# Improving an Antibody Fv Against an Antibiotic Biosynthesis Monooxygenase

The target is an antibiotic biosynthesis monooxygenase from Planococcaceae.

Target sequence: MKLYKWTGPHDQATQMKADQASAGTIQLQNEEEAVVLYEVEDETILQNAEVYEVLNAVGHIKDGGYAVFNNIPVTDEGRELFESRFQNRAGMVEKEPGFAAIRVLRPLQSDTYTILTLWKDEQSFKDWQESQAYGQAHAKRGTTEGIDKRPNIFPRPSFVTTYTK

Starting antibody Fv, heavy chain (HC) and light chain (LC), each numbered sequentially from its first residue: VH: QVQLQESGPGLVAPSQSLSITCTVSGFPLTDYFINWVRQPPGKGLEWLGMIDDDGYTLYNSALKSRLSISKDNSKSQVFLKMNSLHTDDTARYYCARLLENGLDYWGQGTTLTVSS VL: DIVLTQSPASLSASVGETVTITCRASGNIGKYLAWYQQKQGKSPQLLVYSASKLADGVPSRFSGSGSGTQYSLKINSLQPEDFGSYYCQHMQGVPRTFGGGTKLEIK

This is the structural model for those sequences.
């Protein structure tokens, strides 16, 4: 299964969503831009769309009202180690109040993985984020084997983008 | 079960307004897009516009100044309104469900005659 | 606006024959093309979407092909129930125009 991410001007998003009228298509926006996400079994070639392989999926993206993209650049040599992290993850976020969906996305056209989470609303995400911050404040200092401490694996800093439905 | 059914006034005088209701069953309007298409007698099909699952609309640019599409998700109804009717607006009007780049279910259509 | 030109406008064929109807787009529409059948006095019915995918319940004797600006609907081994009108429609942008139609008559 592949996930397509179209990014563009707000006034083009409704037409793009209509052009990709499949189950699970969602339109999102923030102040700067709009995003249309859709999932398909077959390959579709679209201009201005990023294509991802879906490595892990829980829930339905259409059920979310607030989307968080955690964008993580990874070197070619770091991909196998990075992906193994998600094969062993505990499914704890899926149990959080207001959780709607998660997607672990391998880029097919770039070096940047995306961990996409969708929440009922922004407050549900903030509540989860606060619980993570408390847990991290009580955690011991990170291990030297943490993936985020290997610059030959992470060529650039991660960044977060957020959107609403 | 998937069903769409149009209802409208049948006969309307020129310069007046049209309101057609599409009532759907077997699926929620929050998950699907509804298109409007018309067919003049003995002629082909003309796309009028659509409303998506979130209520956003797209219109045929030739008719956009006269068209309005809206819906009520709780009543499973989609509404087509058209102002300033001409005799050229005489046609059978259909609503249809859009899925995966095809209009997979159509209503039976309702005929509008614009005549003095 | 993208214009779809269907050919032929009308066609007569015998039961058991194979026919091809074409649809040409004035601009690139990729795979965003659908085919419909309309029997006299009835609503259109979807046959093909995304240029080549058969809709549920459509007999395998129907097939769609093409991309870009050239598309075809092929009907193998015509049956008596296949007579009627056929329309293509593009799904790229707006307006989502239909072709002029092809009337298929069975001899």
């Amino acid at each position: 299964m592949k996930l397509y991410k179209w990014t563009g001007p707000h006034d083009q998003a409704t037409q793009m969503k209509a052009d990709q009228a499949s189950a699970g298509t969602i339109q999102l926006q923030n102040e700067e831009e709009a995003v249309v996400l859709y999932e398909v079994e077959d390959e579709t070639i679209l201009q201005n769309a990023e294509v991802y392989e879906v490595l892990n999926a829980v829930g339905h993206i259409k059920d979310g009202g607030y989307a968080v993209f955690n964008n993580i650049p990874v070197t070619d040599e770091g991909r196998e180690l990075f992906e193994s992290r998600f094969q062993n993850r505990a499914g704890m976020v899926e149990k959080e109040p207001g959780f709607a969906a998660i997607r672990v996305l391998r880029p097919l056209q770039s070096d940047t993985y995306t961990i996409l989470t969708l929440w009922k609303d922004e407050q549900s995400f903030k509540d989860w984020q606060e619980s993570q911050a408390y847990g991290q404040a009580h955690a011991k200092r990170g291990t030297t084997e943490g993936i985020d401490k290997r610059p030959n694996i992470f060529p650039r800093p991660s960044f977060v983008t957020t959107y609403t439905k | 079960q998937v069903q769409l059914q149009e209802s409208g006034p049948g006969l309307v005088a020129p310069s007046q307004s049209l309101s057609i209701t599409c009532t759907v069953s077997g699926f929620p309007l929050t998950d699907y897009f509804i298109n409007w298409v018309r067919q003049p007698p003995g002629k082909g099909l003309e796309w009028l516009g659509m409303i998506d699952d979130d209520g956003y609309t797209l219109y045929n640019s030739a008719l956009k100044s006269r068209l309005s599409i809206s819906k009520d998700n709780s009543k499973s109804q989609v509404f087509l309104k058209m102002n300033s009717l001409h005799t050229d607006d005489t046609a059978r009007y259909y609503c249809a469900r859009l899925l995966e780049n095809g209009l997979d279910y159509w209503g039976q259509g309702t005929t509008l005659t614009v005549s003095s | 606006d993208i214009v779809l030109t269907q050919s032929p406008a009308s066609l007569s064929a015998s039961v058991g024959e194979t026919v091809t109807i074409t649809c040409r787009a004035s601009g690139n529409i990729g795979k965003y093309l659908a085919w419909y059948q309309q029997k006299q006095g009835k609503s259109p019915q979807l046959l093909v979407y995304s240029a080549s995918k058969l809709a549920d319940g459509v007999p395998s004797r129907f097939s769609g092909s093409g991309s870009g600006t050239q598309y075809s609907l092929k009907i193998n081994s015509l049956q008596p129930e296949d007579f009627g009108s056929y329309y293509c429609q593009h799904m790229q942008g707006v307006p989502r125009t239909f072709g002029g139609g092809t009337k298929l008559e069975i001899k």

Every statement about binding below rests on computed structure predictions, not on measurements.

## 1. HC Asp53 to Gly, HC Asp54 to Glu, HC Tyr56 to Asp

When introduced together into this binder, HC Asp53 to Gly, HC Asp54 to Glu and HC Tyr56 to Asp are predicted to impair binding to the target severely. All three positions lie in CDR-H2. In the template, which is the starting design here, HC Asp53 forms salt bridges with target Lys17 and Lys62, HC Asp54 forms them with Lys17 and Lys165, and HC Tyr56 packs against Thr14 and Gln27. In the variant, none of the new residues has a reliably modelled position. A likely contributor is the loss of negative charge at position 53, since Gly cannot pair with a lysine. The three mutations were made together, so their shares cannot be separated. The template is unchanged.

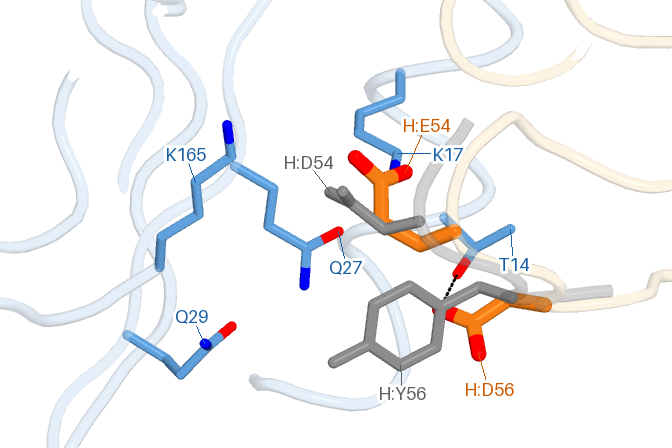
Close-up of HC Tyr56 to Asp and HC Asp54 to Glu, with the old side chains in gray, the new ones in orange and target residues Thr14, Lys17, Gln27, Gln29 and Lys165 in blue. Only one of the repeated predictions is pictured each time, with dashes for its possible hydrogen bonds; the text counts only contacts that most of the models share.

## 2. LC Gly93 to Asp

The likely effect of LC Gly93 to Asp is that binding gets much weaker, according to the prediction. This CDR-L3 residue uses its backbone to hydrogen-bond with target Asp19. Once Asp is in place, the model no longer settles on a dependable arrangement here. Gly has no side chain, whereas Asp brings a negative charge close to a target residue that is itself negative, so repulsion probably plays a part. The template stays as it was.

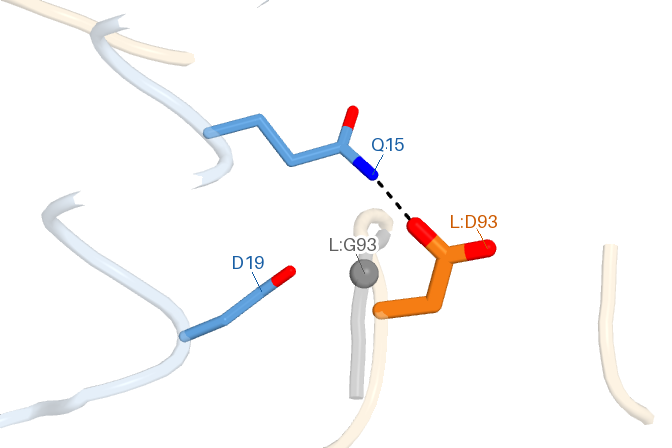
Close-up of LC Gly93 to Asp beside target residues Gln15 and Asp19.

## 3. HC Asp53 to Leu

Affinity annotation (HC Asp53 to Leu): a large predicted decline from the template. This variant changes one CDR-H2 residue alone. HC Asp53 bridges target Lys17 and Lys62 through its negative charge; the position of the replacement Leu cannot be modelled with confidence. Leu is uncharged and greasy, so it cannot pair with either lysine, which plausibly accounts for much of the loss. The mutation is not carried forward.

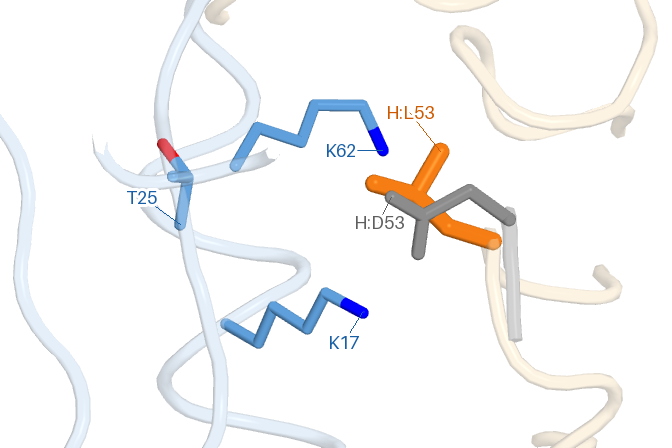
Close-up of HC Asp53 to Leu, with the variant laid onto the earlier design's pose, near target residues Lys17, Thr25 and Lys62.

## 4. HC Asp53 to Ser, HC Asp54 to Asn, LC Arg96 to Tyr

When introduced together into this binder, HC Asp53 to Ser, HC Asp54 to Asn and LC Arg96 to Tyr are predicted to impair binding to the target severely. The two CDR-H2 aspartates hold target Lys17, Lys62 and Lys165 through salt bridges. In CDR-L3, the side chain of LC Arg96 hydrogen-bonds to the backbone of target Ala18, packs against that residue and forms a salt bridge with Asp19. No trustworthy placement emerges for any of the three replacements. All of them are uncharged, so the salt bridges at these positions cannot be kept, a probable cause of the decline. Which mutation costs most remains unknown. The template is kept.

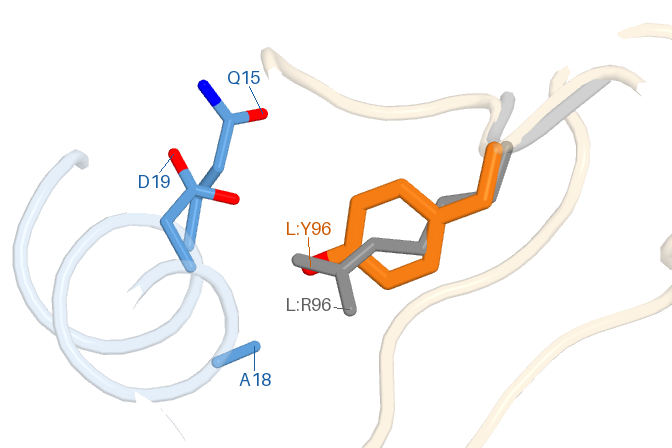
Close-up of LC Arg96 to Tyr, with the variant laid onto the earlier design's pose, near target residues Gln15, Ala18 and Asp19.

## 5. HC Phe33 to Glu, HC Asp54 to Glu, HC Thr57 to Lys

The likely effect of combining HC Phe33 to Glu, HC Asp54 to Glu and HC Thr57 to Lys is that binding gets much weaker, as modelled. HC Phe33, in CDR-H1, packs against target Lys17, Ala18 and Ala21. In CDR-H2, HC Asp54 forms salt bridges with Lys17 and Lys165, while HC Thr57 makes only slight contact with Thr14. The variant leaves all three positions poorly defined. Replacing aromatic Phe with charged Glu probably suits the two alanines badly, but the combination does not show how much each mutation contributes. The template does not change.

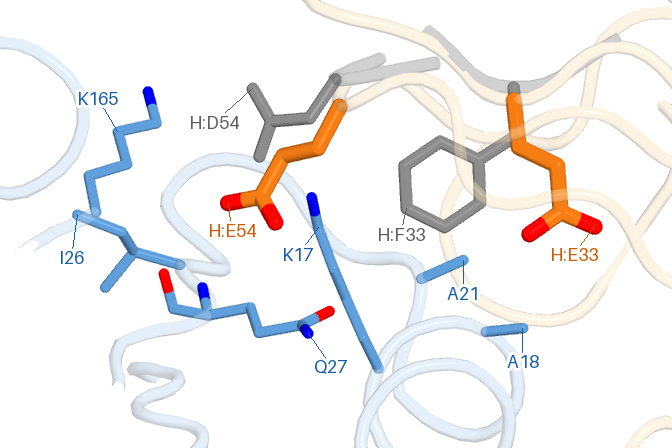
Close-up of HC Asp54 to Glu and HC Phe33 to Glu, with the variant laid onto the earlier design's pose, near target residues Lys17, Ala18, Ala21, Ile26, Gln27 and Lys165.

## 6. HC Asp31 to Val

Affinity annotation (HC Asp31 to Val): no clear predicted departure from the template. HC Asp31, in CDR-H1, forms a salt bridge with target Lys62. Val is uncharged and keeps only a slight contact with that lysine, and the neighboring backbone hydrogen bond from HC Thr30 to Lys62 disappears as well. Since the ranking hardly moves, these contacts seem to contribute little to the predicted binding. Without a gain, the mutation is not adopted, and Asp31 remains in the template.

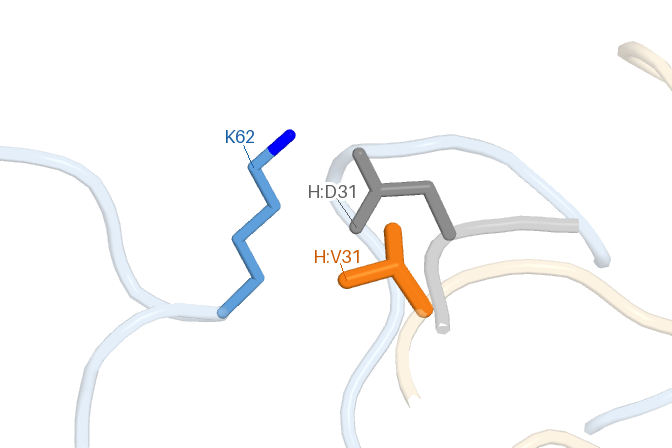
Close-up of HC Asp31 to Val near target residue Lys62.

## 7. HC Glu100 to His

When introduced into this binder, HC Glu100 to His is predicted to impair binding to the target severely. HC Glu100 sits in CDR-H3, where its backbone hydrogen-bonds with the backbone of target Ala21. With His there, the local structure is no longer predicted reliably. Because the recorded bond belongs to the backbone, losing the Glu side chain does not directly explain the result; the change may disturb the loop instead. The template retains Glu100.

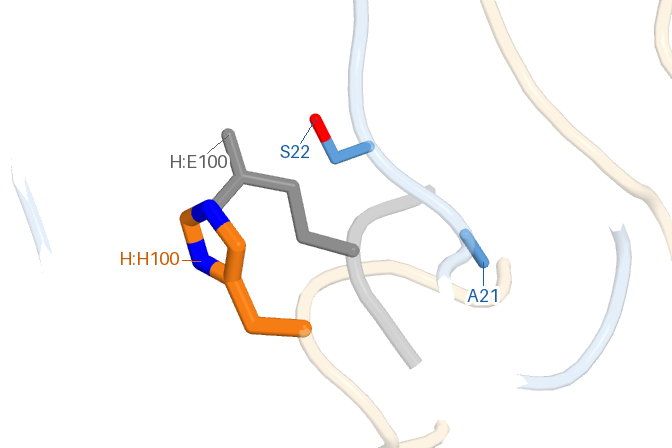
Close-up of HC Glu100 to His near target residues Ala21 and Ser22.

## 8. HC Asp31 to Ser, HC Phe33 to Lys, LC Tyr32 to Asn

The likely effect of combining HC Asp31 to Ser, HC Phe33 to Lys and LC Tyr32 to Asn is that binding gets weaker, according to the prediction. In the template, HC Asp31 pairs with target Lys62, HC Phe33 packs against Lys17, Ala18 and Ala21, and LC Tyr32, in CDR-L1, hydrogen-bonds with Gln20. The replacements have no well-defined positions in the model. Placing a positive Lys where Phe had packed against target Lys17 probably adds repulsion, although this variant cannot isolate that effect. None of the three mutations is carried forward.

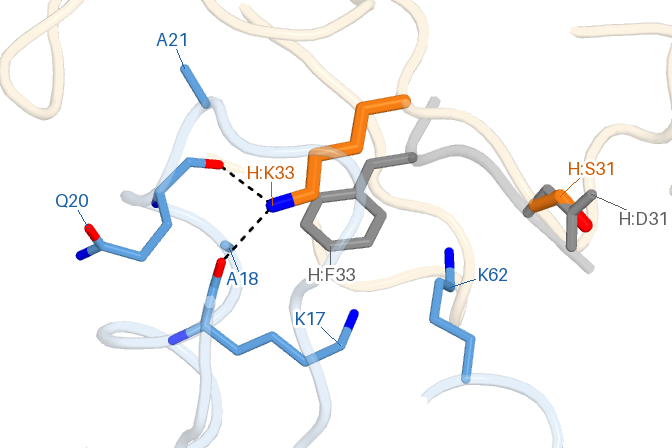
Close-up of HC Phe33 to Lys and HC Asp31 to Ser near target residues Lys17, Ala18, Gln20, Ala21 and Lys62.

## 9. HC Asp52 to Val

Affinity annotation (HC Asp52 to Val): a large predicted decline from the template. HC Asp52 belongs to CDR-H2 and forms a salt bridge with target Lys17. The model offers no dependable position for Val in its place. An uncharged side chain cannot make that salt bridge, and this is the simplest probable reason for the loss. Asp52 stays in the template.

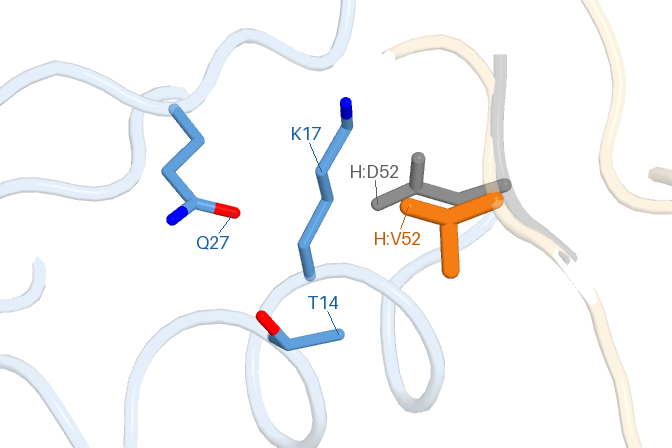
Close-up of HC Asp52 to Val, with the variant laid onto the earlier design's pose, near target residues Thr14, Lys17 and Gln27.

## 10. HC Leu99 to Ala

When introduced into this binder, HC Leu99 to Ala is predicted to impair binding to the target. HC Leu99, in CDR-H3, has only a marginal contact with target Ala21, and the position of the smaller Ala is uncertain. So little contact existed beforehand that the interface does not explain the decline. The template keeps Leu99.

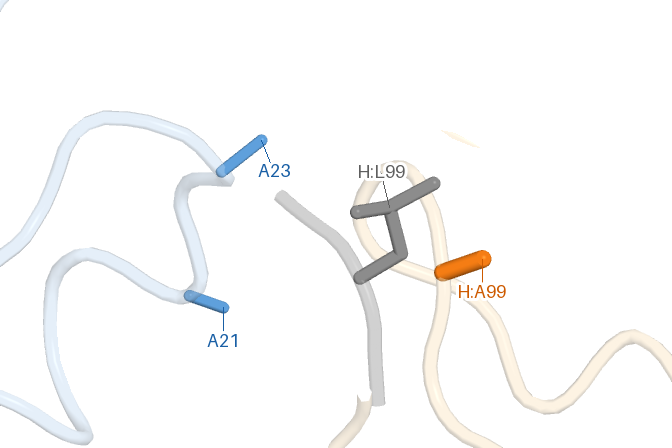
Close-up of HC Leu99 to Ala near target residues Ala21 and Ala23.

## 11. LC Gln92 to Ser

The likely effect of LC Gln92 to Ser is that binding gets much weaker, as modelled. LC Gln92 lies in CDR-L3 and just reaches target Asp19. Ser is shorter and its placement is unreliable. The reduced reach may matter, but such a slight original contact does not account for so large a drop. The mutation is left out of the template.

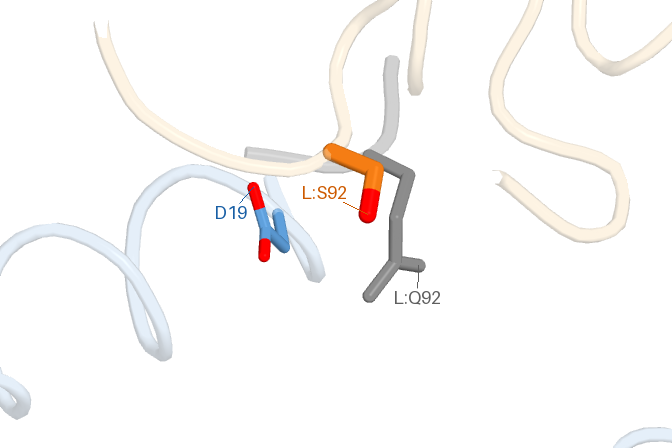
Close-up of LC Gln92 to Ser near target residue Asp19.

## 12. HC Tyr56 to Thr, LC Tyr32 to Arg, LC Gly93 to Ser

Affinity annotation (HC Tyr56 to Thr, LC Tyr32 to Arg and LC Gly93 to Ser together): a large predicted decline from the template. HC Tyr56 packs against target Thr14 and Gln27, LC Tyr32 hydrogen-bonds with Gln20, and the backbone of LC Gly93 hydrogen-bonds with Asp19. Confidence is lost at all three positions in the variant. Thr is much smaller than Tyr and probably covers less of Thr14 and Gln27, but the triple change hides the separate effects. The template is retained.

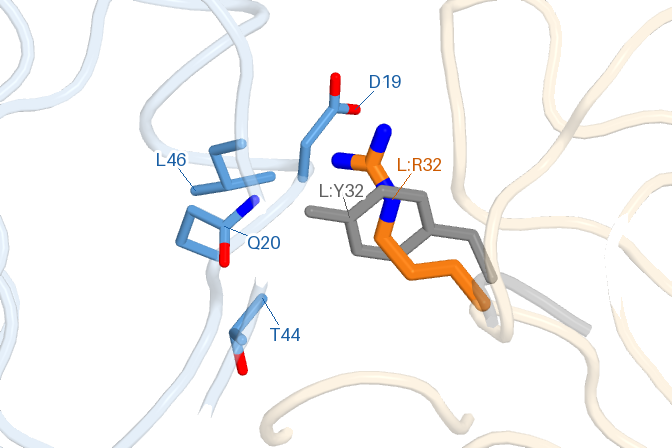
Close-up of LC Tyr32 to Arg, with the variant laid onto the earlier design's pose, near target residues Asp19, Gln20, Thr44 and Leu46.

## 13. HC Met50 to Thr

When introduced into this binder, HC Met50 to Thr is predicted to impair binding to the target. HC Met50, in CDR-H2, packs against target Ala18, whereas Thr has no reliably modelled position. Thr is smaller and more polar, so it is probably a poorer partner for the nonpolar alanine. Met50 remains in the template.

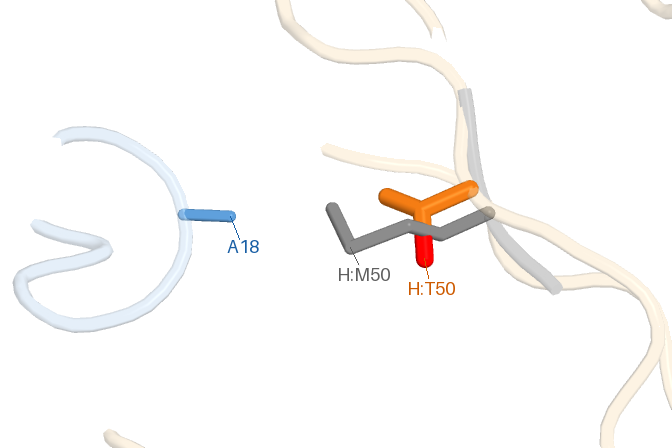
Close-up of HC Met50 to Thr near target residue Ala18.

## 14. HC Thr57 to Lys, LC Gln92 to Leu, LC Val94 to Ile

The likely effect of combining HC Thr57 to Lys, LC Gln92 to Leu and LC Val94 to Ile is that binding gets stronger, according to the prediction. LC Leu92 now packs against target Asp19, where Gln92 had only grazed it. HC Lys57 and LC Ile94 keep the slight contacts of their predecessors, with Thr14 and Gln15 respectively. Elsewhere, HC Tyr56 gains a hydrogen bond with Gln29, while HC Asp31 loses its salt bridge with Lys62. The fuller contact at LC position 92 may help, but no single mutation can be credited. All three are carried forward, and this variant becomes the template.

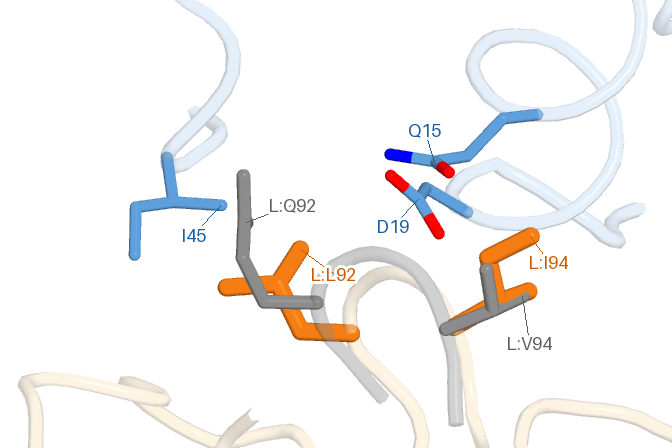
Close-up of LC Gln92 to Leu and LC Val94 to Ile near target residues Gln15, Asp19 and Ile45.

## 15. HC Leu99 to Asn

Affinity annotation (HC Leu99 to Asn): no clear predicted departure from the template. In the current template, this CDR-H3 residue has no steady contact with the target, and Asn makes none either. Nearby, HC Phe33 stops packing against target Ala21. The near-equal ranking suggests that a polar side chain is tolerated at position 99 in this context. The mutation is not adopted, so Leu99 stays.

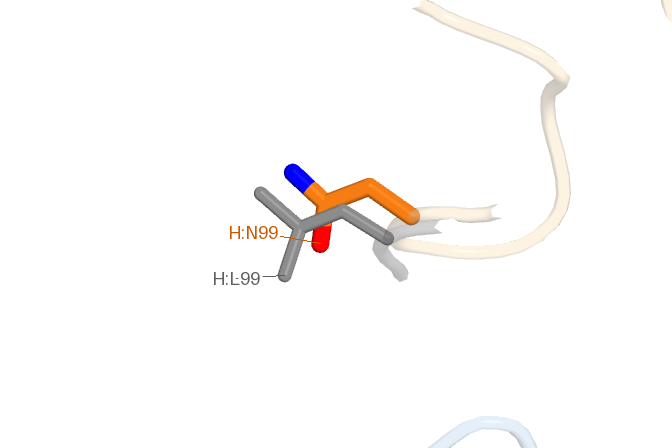
Close-up of HC Leu99 to Asn, with no target residue close enough to be drawn.

## 16. LC Met91 to Ser

When introduced into this binder, LC Met91 to Ser is predicted to improve binding to the target. Both the long, greasy Met and the small, polar Ser make only slight contact with target Asp19 from CDR-L3. Away from the mutation, LC Lys53 gains a salt bridge with Asp42, while LC Arg96 no longer packs against Ala18. These changes pull in opposite directions, so the contacts do not clearly explain the gain. Ser91 joins the earlier accepted mutations in the new template.

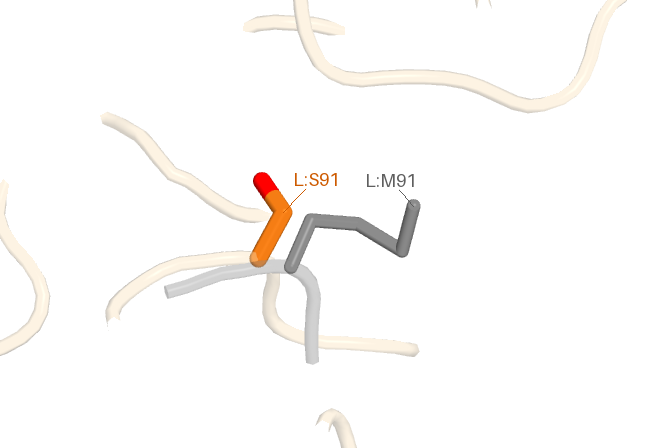
Close-up of LC Met91 to Ser, with no target residue close enough to be drawn.

## 17. HC Tyr56 to Arg

The likely effect of HC Tyr56 to Arg is that binding gets stronger, as modelled. In the template, this CDR-H2 Tyr packs against target Thr14 and Gln27 and hydrogen-bonds with Gln29. Arg keeps the packing but loses the hydrogen bond, and its positive charge lies close to that of Lys17. The salt bridge between LC Lys53 and Asp42 is also lost. Arg is long enough to preserve the packing, yet the listed contacts do not explain why it ranks higher. The mutation is carried forward.

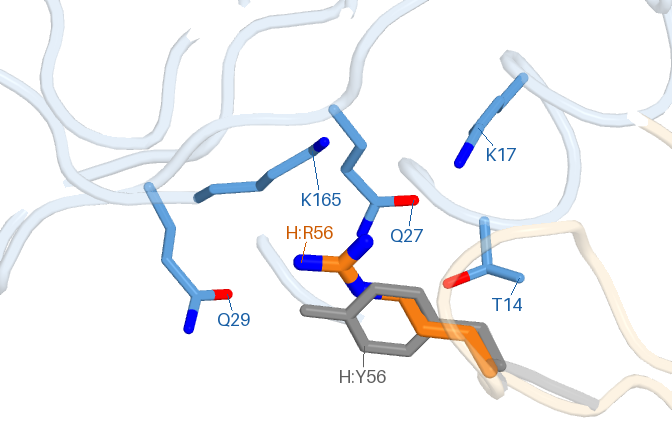
Close-up of HC Tyr56 to Arg near target residues Thr14, Lys17, Gln27, Gln29 and Lys165.

## The final design

This last variant is the best overall and is predicted to bind far better than the starting design, with moderate confidence in its interface. It combines HC Tyr56 to Arg, HC Thr57 to Lys, LC Met91 to Ser, LC Gln92 to Leu and LC Val94 to Ile.

Final HC and LC sequences: VH: QVQLQESGPGLVAPSQSLSITCTVSGFPLTDYFINWVRQPPGKGLEWLGMIDDDGRKLYNSALKSRLSISKDNSKSQVFLKMNSLHTDDTARYYCARLLENGLDYWGQGTTLTVSS VL: DIVLTQSPASLSASVGETVTITCRASGNIGKYLAWYQQKQGKSPQLLVYSASKLADGVPSRFSGSGSGTQYSLKINSLQPEDFGSYYCQHSLGIPRTFGGGTKLEIK

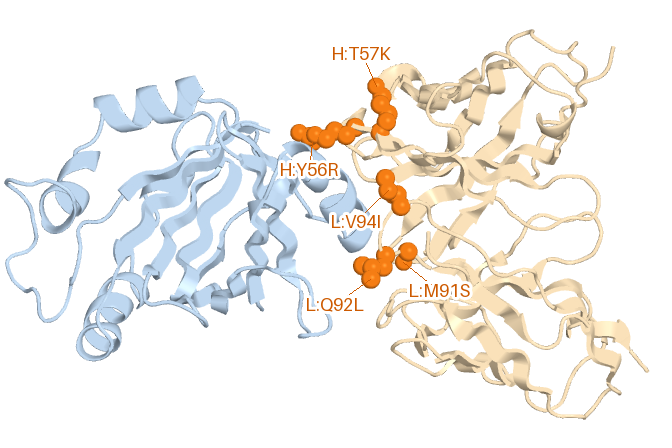
The whole final complex, with the target in pale blue, the binder in pale orange and the side chains that differ from the start shown as orange spheres.

## What this target wants from a binder

The predictions favor negative charge in CDR-H2, facing target Lys17, Lys62 and Lys165. HC Asp52 and Asp53 have the clearest support, since replacing either one alone with a greasy residue is costly. HC Asp54 makes similar salt bridges, but was changed only in combinations. HC Asp31 appears dispensable when replaced by Val.

Around target Ala18 and Ala21, nonpolar side chains are favored. HC Met50 is better kept than changed to Thr, and HC Phe33 looks valuable, though its charged replacements were never tested alone. At HC position 56, a long side chain that covers Thr14 and Gln27 seems suitable: Arg improves on Tyr, while the smaller Asp and Thr appear only in losing combinations.

In CDR-L3, the predictions favor keeping Gly93 and avoiding Asp there, close to target Asp19. LC Arg96, which pairs with Asp19, also merits keeping, with less certainty because it was changed only alongside other residues. Leu at LC position 92 is promising within its successful combination, whereas Ser is a poor choice. Ser does suit position 91.

Finally, a slight contact does not make a position free to change, as LC Gln92 to Ser shows. HC Glu100 is best left alone even though its recorded bond comes from the backbone, and HC Leu99 tolerates Asn better than Ala, though the two were tested in different templates.